# Side-chain changes in a nanobody designed against RelE

The starting design was a nanobody (VHH) directed at the addiction module toxin RelE from Lactobacillaceae.

Target sequence: MYAVKYEPQFKKDYKKFKKDHPELIKDFKNTVNQLVNKGKVGDGYDLHPLDKRGGNCSGHFDYHLSDGKVDVVVIYKPHKTNPIIRLVRIGNHGDLFEGKETY

Starting nanobody: QVQLVEYGGGSVQAGGYLRLSCVASGSVSSIYLMGWYRQAPGKERELVASIKSDGRTFYADSVKGRFTISRDNAKNTVYLQMNSLKPEDTAVYYCAALSIVSLSNAYWGQGTQVTVSS

In silico complex, binder last:
Amino acid sequence: MYAVKYEPQFKKDYKKFKKDHPELIKDFKNTVNQLVNKGKVGDGYDLHPLDKRGGNCSGHFDYHLSDGKVDVVVIYKPHKTNPIIRLVRIGNHGDLFEGKETY
Amino acid sequence: QVQLVEYGGGSVQAGGYLRLSCVASGSVSSIYLMGWYRQAPGKERELVASIKSDGRTFYADSVKGRFTISRDNAKNTVYLQMNSLKPEDTAVYYCAALSIVSLSNAYWGQGTQVTVSS
Repeated sequence: MYAVKYEPQFKKDYKKFKKDHPELIKDFKNTVNQLVNKGKVGDGYDLHPLDKRGGNCSGHFDYHLSDGKVDVVVIYKPHKTNPIIRLVRIGNHGDLFEGKETY
Repeated sequence: QVQLVEYGGGSVQAGGYLRLSCVASGSVSSIYLMGWYRQAPGKERELVASIKSDGRTFYADSVKGRFTISRDNAKNTVYLQMNSLKPEDTAVYYCAALSIVSLSNAYWGQGTQVTVSS
């Protein structure tokens, strides 16, 4: 059993995601259930680590909703030692660049 | 810290081609996603194409089949090959990068002008 935590930027992303893709909310909630129960999402979500250099050095993963038919990506980070998963981002590839501006 | 510099902008006739480069420097090993945006005068900035560190790509519908994004990891460079250019492609093109270290904050280049005349 994993605890799922939401980063502040994820909460902002999620508001836009719900507005843009209400049809995918159930699919997303199913992936959260898989994260809680198994610590990862199943094969149909195109799960990949974000940094292939030296394996998964950063500890982040991305996966895709809708069997890739709709451009929606979820980024998460498992805790190194505790059964905790942080959801970091959700949105299409354009949304990922539209977070907080660089100072 | 990541710095991005765009190259390859210029003027070309409709139906022509250009290749843009974006050279990344600084903490480049942490880059997860790089992309190209464009902004025409009086319009909002729009995503053109993006490429993940693992090579997966995404394109806006307006450029599919005409533009190709690619990367050269040895040079820390991302390219945008723009073929069959139209006057509607006229814009300032910006490179952007998203780092694993700060997935909420993108880095942006200064932009390069592309002008397509009919």

All structures and binding effects described here were computed, not observed experimentally. Residues are numbered sequentially along each chain, without an antibody numbering scheme.

The nanobody's L33, Y37, L47, A96 and A106 gathered around F97 in a target helix. Y32, I100 and L103 covered target L50 and neighboring strand residues, while K52 and R56 formed salt bridges with target D62. Each variant was built on and compared with the best design so far, termed the reference.

## S104L

Judged against the starting design, S104L in CDR3 conferred essentially no change in predicted binding. Leucine lay against target Q9 as serine had, and the backbone hydrogen bond shifted from target K100 to G99. The extra hydrophobic bulk found no new packing partner.

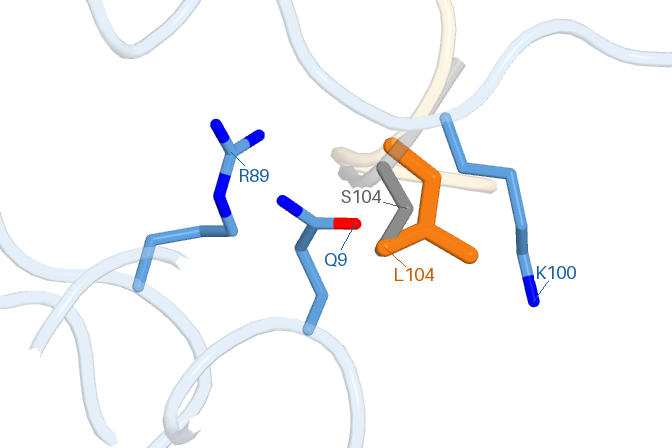
S104L near target Q9, R89 and K100, with the old side chain gray, the new one orange and target residues blue. The close-ups each come from a single predicted structure, whose polar contacts are dashed; the text follows the consensus of the predictions, so the two can differ.

## S29V

The predicted effect of S29V in CDR1 was neutral. A glancing contact with target R53 became a backbone hydrogen bond, but binder S53 lost its bond to target L50 and binder I100 left target D51, possibly offsetting the gain.

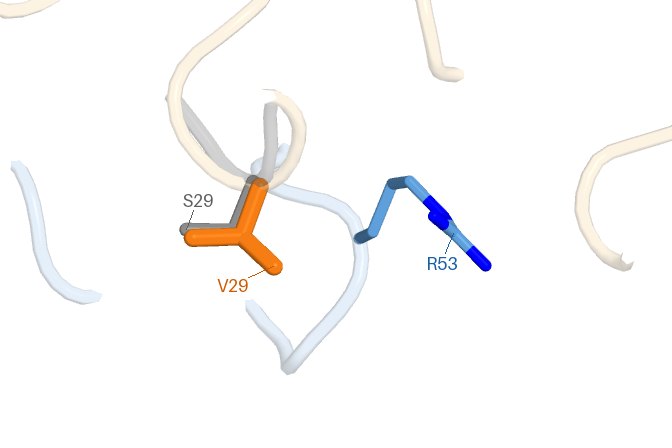
S29V beside target R53.

## Y107F

The nanobody carrying Y107F roughly matched the reference in modelled binding. Neither ring at this CDR3 position touched the target consistently, suggesting that the hydroxyl contributed little.

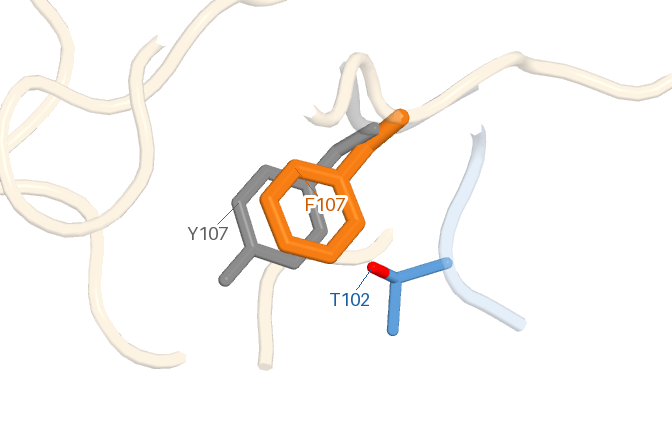
Y107F with target T102.

## Y32T, G35N and A96R

Together, Y32T, G35N and A96R were expected to weaken binding. Y32 in CDR1 had packed against target L50, D62 and I75, while G35 and A96 bordered target F97. The variant had no reliable pose. Larger polar residues may have crowded that aromatic ring, although no change was isolated.

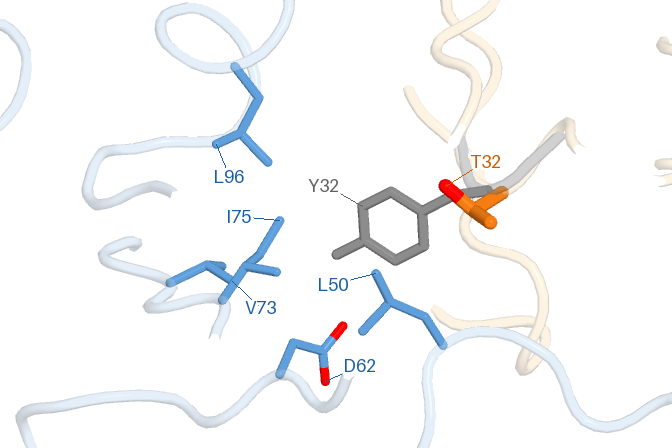
Y32T, laid onto the earlier design's pose, with target L50, D62, V73, I75 and L96.

## G35M

Relative to the reference, G35M conferred diminished predicted binding. This CDR1 glycine had only grazed target F97, and methionine left the placement uncertain. As with the asparagine-containing variant, there may have been too little room for the side chain.

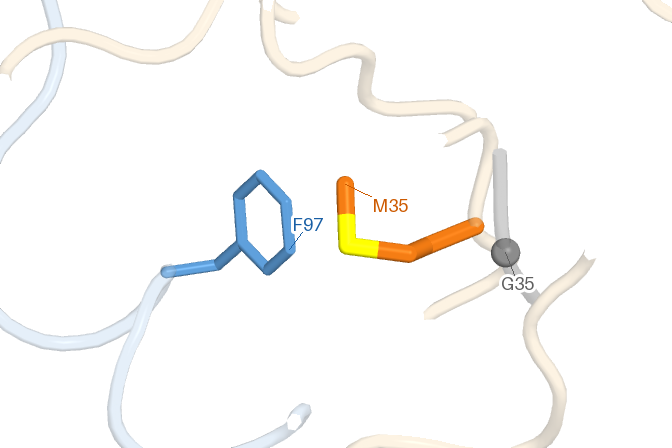
G35M beside target F97.

## Y32V

The computed effect of Y32V was favorable, and this variant became the reference. Valine gave up tyrosine's hydrogen bond to target D62 and its contact with I75, packing instead against L50 and D51. Binder I31, S53 and R56 gained hydrogen bonds to target R53, D51 and P49, respectively, although R56 lost a salt bridge to target D46. The smaller hydrophobic residue may have let the nanobody settle against this loop.

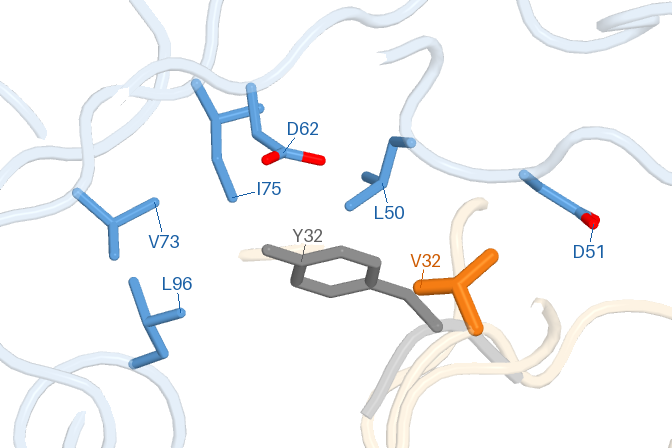
Y32V among target L50, D51, D62, V73, I75 and L96.

## R56Q, L98Y and N105Y

The variant combining R56Q, L98Y and N105Y fell far below the reference in predicted binding. R56 had engaged target H48, P49 and D62, L98 had covered target L96 and F97, and N105 had hydrogen-bonded to target E101. No dependable pose emerged, and the lost charge could not be separated from the added bulk in CDR3.

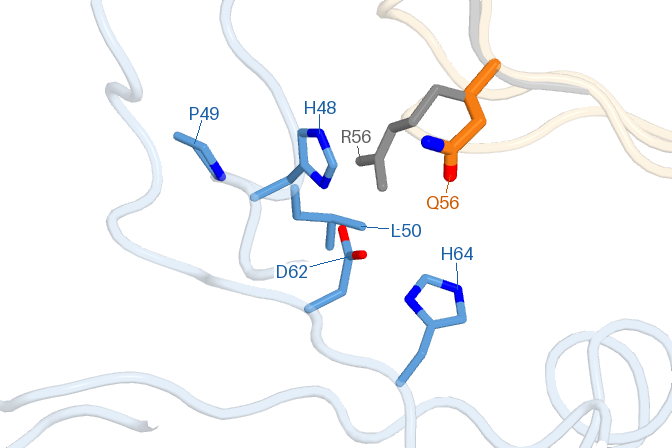
R56Q, laid onto the earlier design's pose, with target H48, P49, L50, D62 and H64.

## R56F

R56F in CDR2 was expected to weaken binding. The complex could not be modelled with confidence. Phenylalanine can supply neither arginine's salt bridge to target D62 nor its hydrogen bonds to H48 and the P49 backbone, which plausibly explained the decline.

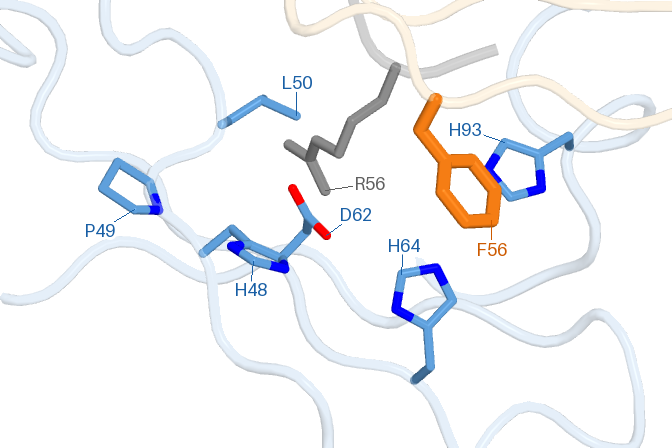
R56F with target H48, P49, L50, D62, H64 and H93.

## L33I, S50P and A106I

Against the reference, L33I, S50P and A106I conferred reduced predicted binding. I33 exchanged target L96 for L50, and P50 touched target H93 instead of F97. I106 added packing on target G99 and backbone bonds to K100 and T102, but framework Y37 and L47 lost packing on target G94 and F97, respectively. The new contacts apparently did not compensate for a disturbed fit around the helix.

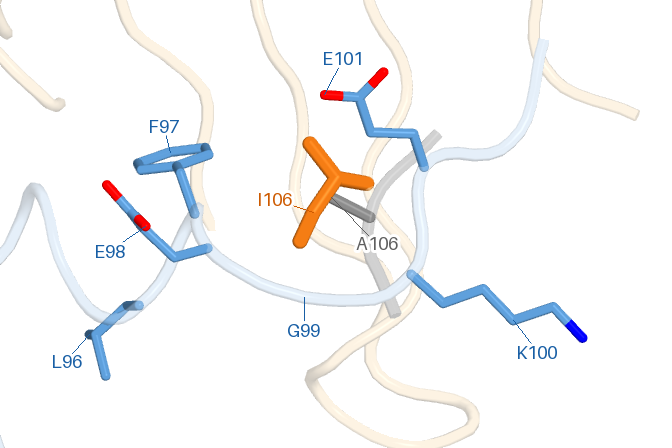
A106I alongside target L96, F97, E98, G99, K100 and E101.

## K52D, A96G and I100L

The joint effect of K52D, A96G and I100L was computed to be unfavorable. The pose was unresolved. Aspartate put a negative charge where lysine had paired with target D62, glycine removed a methyl group from against target F97, and leucine reshaped the side chain facing target S58 and H60. Any of these could have contributed.

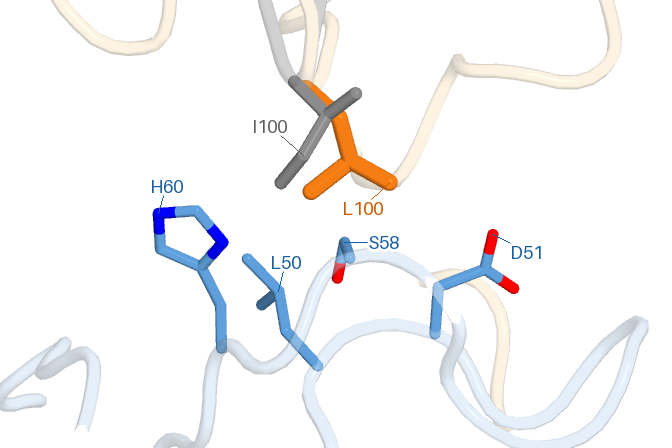
I100L near target L50, D51, S58 and H60.

## A96L, L98M and I100F

The nanobody carrying A96L, L98M and I100F greatly underperformed the reference in modelled binding. The original CDR3 residues had fitted against target F97, L96, S58 and H60. Their replacements, though hydrophobic, gave no trustworthy pose, suggesting that size and shape also mattered.

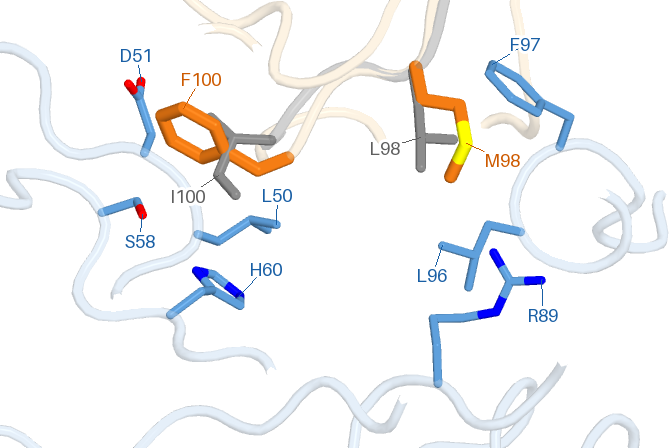
I100F and L98M, laid onto the earlier design's pose, with target L50, D51, S58, H60, R89, L96 and F97.

## L33S, L98I and I100G

L33S, L98I and I100G were expected to weaken binding severely. No reliable placement was found. Serine and glycine removed much of the nonpolar surface facing target L96, F97, S58 and H60, a plausible cost, although the altered branching at binder position 98 may also have contributed.

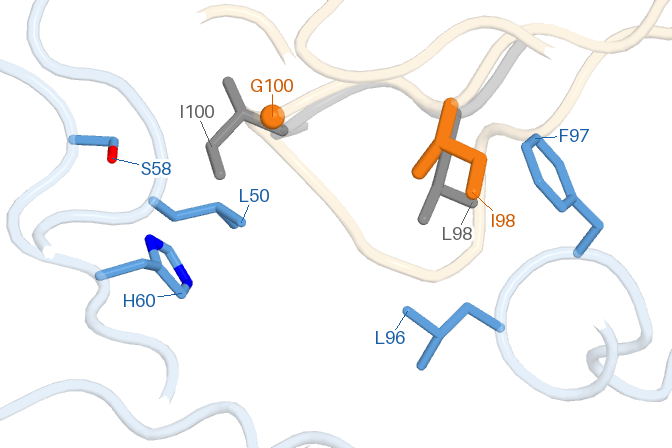
I100G and L98I, laid onto the earlier design's pose, with target L50, S58, H60, L96 and F97.

## S104T

Compared with the reference, S104T conferred little change in predicted binding. Threonine preserved both a hydroxyl and the contact with target Q9. As with leucine here, a modest increase in size seemed tolerable.

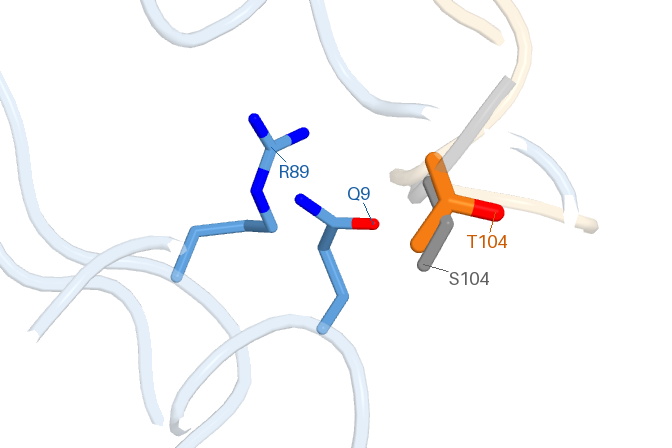
S104T near target Q9 and R89.

## S53N, F58R and S104Y

The predicted effect of S53N, F58R and S104Y was strongly unfavorable. In CDR2, S53 had hydrogen-bonded to target D51 and F58 had packed against target D71 and H93, while S104 had touched target Q9. All the replacements were large relative to the residues they displaced, but without a credible pose the cause remained unclear.

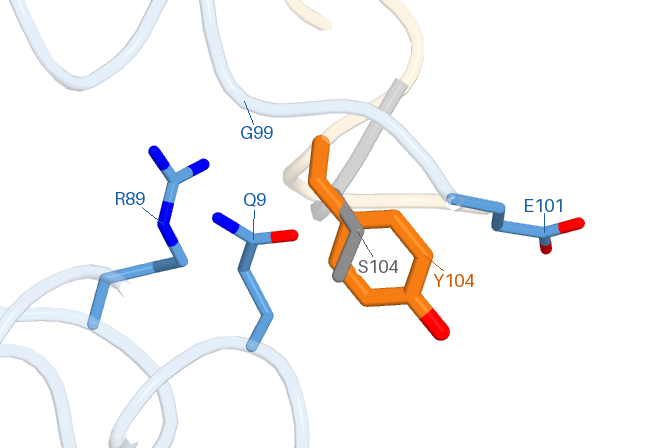
S104Y with target Q9, R89, G99 and E101.

## K52H, F58Q and N105S

The variant carrying K52H, F58Q and N105S outperformed the reference in predicted binding and replaced it. H52 traded lysine's salt bridge to target D62 for packing and a hydrogen bond with H93. Q58 stayed against target H93 but left D71, and binder L33 gained contact with H93. S105 gave up asparagine's bond to target E101. A closer fit around the target histidine may have outweighed the losses, though no single change could be credited.

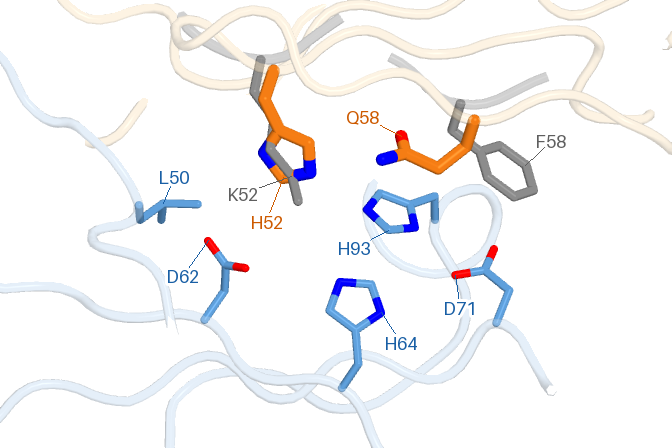
K52H and F58Q with target L50, D62, H64, D71 and H93.

## Q58F, L103F and S104H

Q58F, L103F and S104H were expected to weaken binding sharply. L103 had nestled among target L50, H60 and V88, with S104 beside target Q9, and the variant's pose was indeterminate. Phenylalanine at binder position 58 had been accommodated earlier, so crowding by the new CDR3 rings was plausible but unproven.

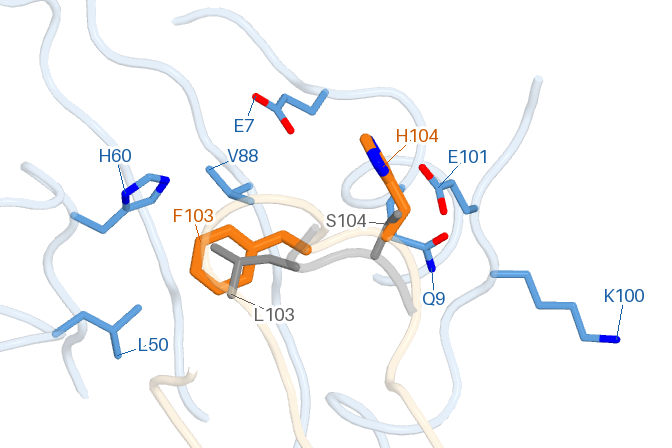
L103F and S104H with target E7, Q9, L50, H60, V88, K100 and E101.

## S102M

Judged against the reference, S102M conferred improved predicted binding and was carried forward. This CDR3 serine had made no persistent contact, whereas methionine packed against target T102. Binder S104 also gained packing and a hydrogen bond with target E101. The long, flexible side chain may have helped secure the target's C-terminal tail.

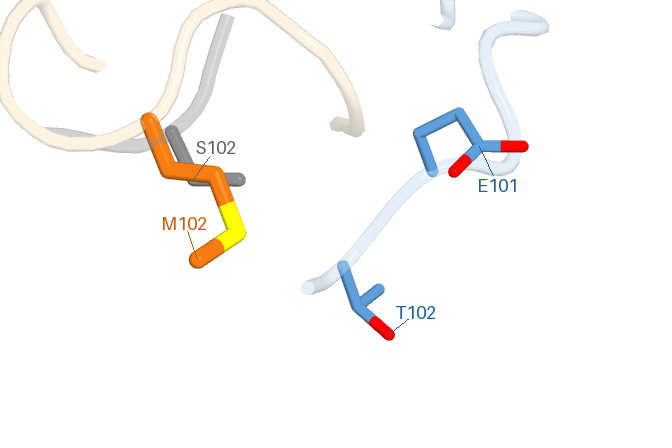
S102M beside target E101 and T102.

## M34I

The computed effect of M34I in CDR1 was strongly unfavorable. Both residues only brushed target F97, and binder S104 lost its bond to the target E101 backbone. These contacts hardly explained so large a decline. This position usually faces the nanobody core, where a branched side chain might have disturbed packing.

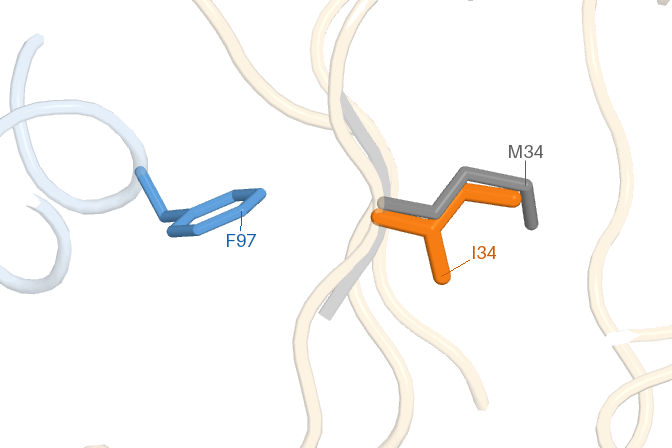
M34I near target F97.

## L98Y

The nanobody carrying L98Y fell far short of the reference in modelled binding. Leucine now touched target L96 and F97 only lightly, whereas tyrosine packed against both and hydrogen-bonded to R89. However, binder M102 lost target T102 and L103 lost target L50, suggesting that the ring displaced the rest of CDR3.

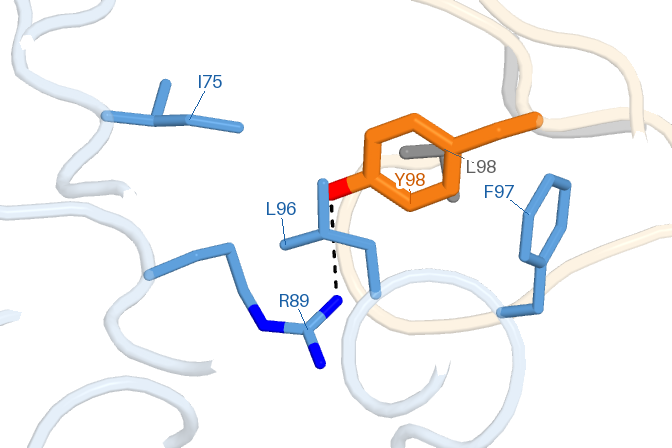
L98Y among target I75, R89, L96 and F97.

## The final design and what the predictions favored

The best design carried Y32V, K52H, F58Q, S102M and N105S. Its predicted binding was far better than that of the start, with moderate confidence in the interface.

Final nanobody: QVQLVEYGGGSVQAGGYLRLSCVASGSVSSIVLMGWYRQAPGKERELVASIHSDGRTQYADSVKGRFTISRDNAKNTVYLQMNSLKPEDTAVYYCAALSIVMLSSAYWGQGTQVTVSS

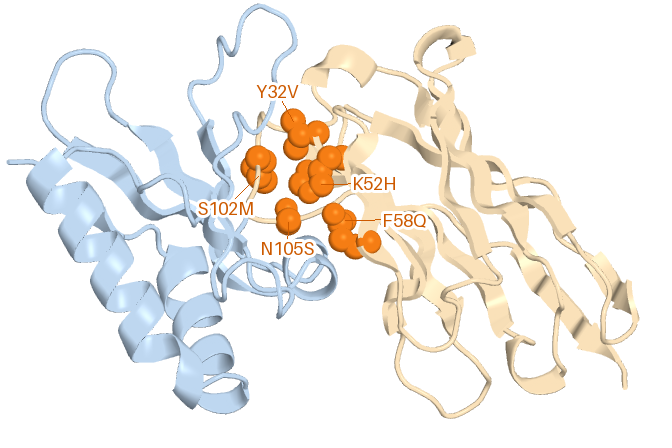
The final complex, with the target pale blue, the nanobody pale orange and side chains differing from the start as orange spheres.

The predictions favored a close, largely hydrophobic fit around target F97, supplied by binder L33, Y37, L47, S50, A96, A106 and W108, with glycine retained at position 35. Target L50 and the adjacent strands suited the aliphatic V32, I100 and L103. Target H93 suited the hydrogen-bonding H52 and Q58, which were introduced together. Arginine was preferred at binder position 56, facing target H48 and D62, and methionine at 102, beside the target's tail.

Binder positions 29, 104 and 107 tolerated modest substitutions without predicted benefit. The predictions disfavored isoleucine at 34, methionine at 35, phenylalanine at 56 and tyrosine at 98, as well as combinations that added bulk to CDR3 or stripped away its hydrophobic packing. New local contacts did not ensure better modelled binding when neighboring residues lost their hold.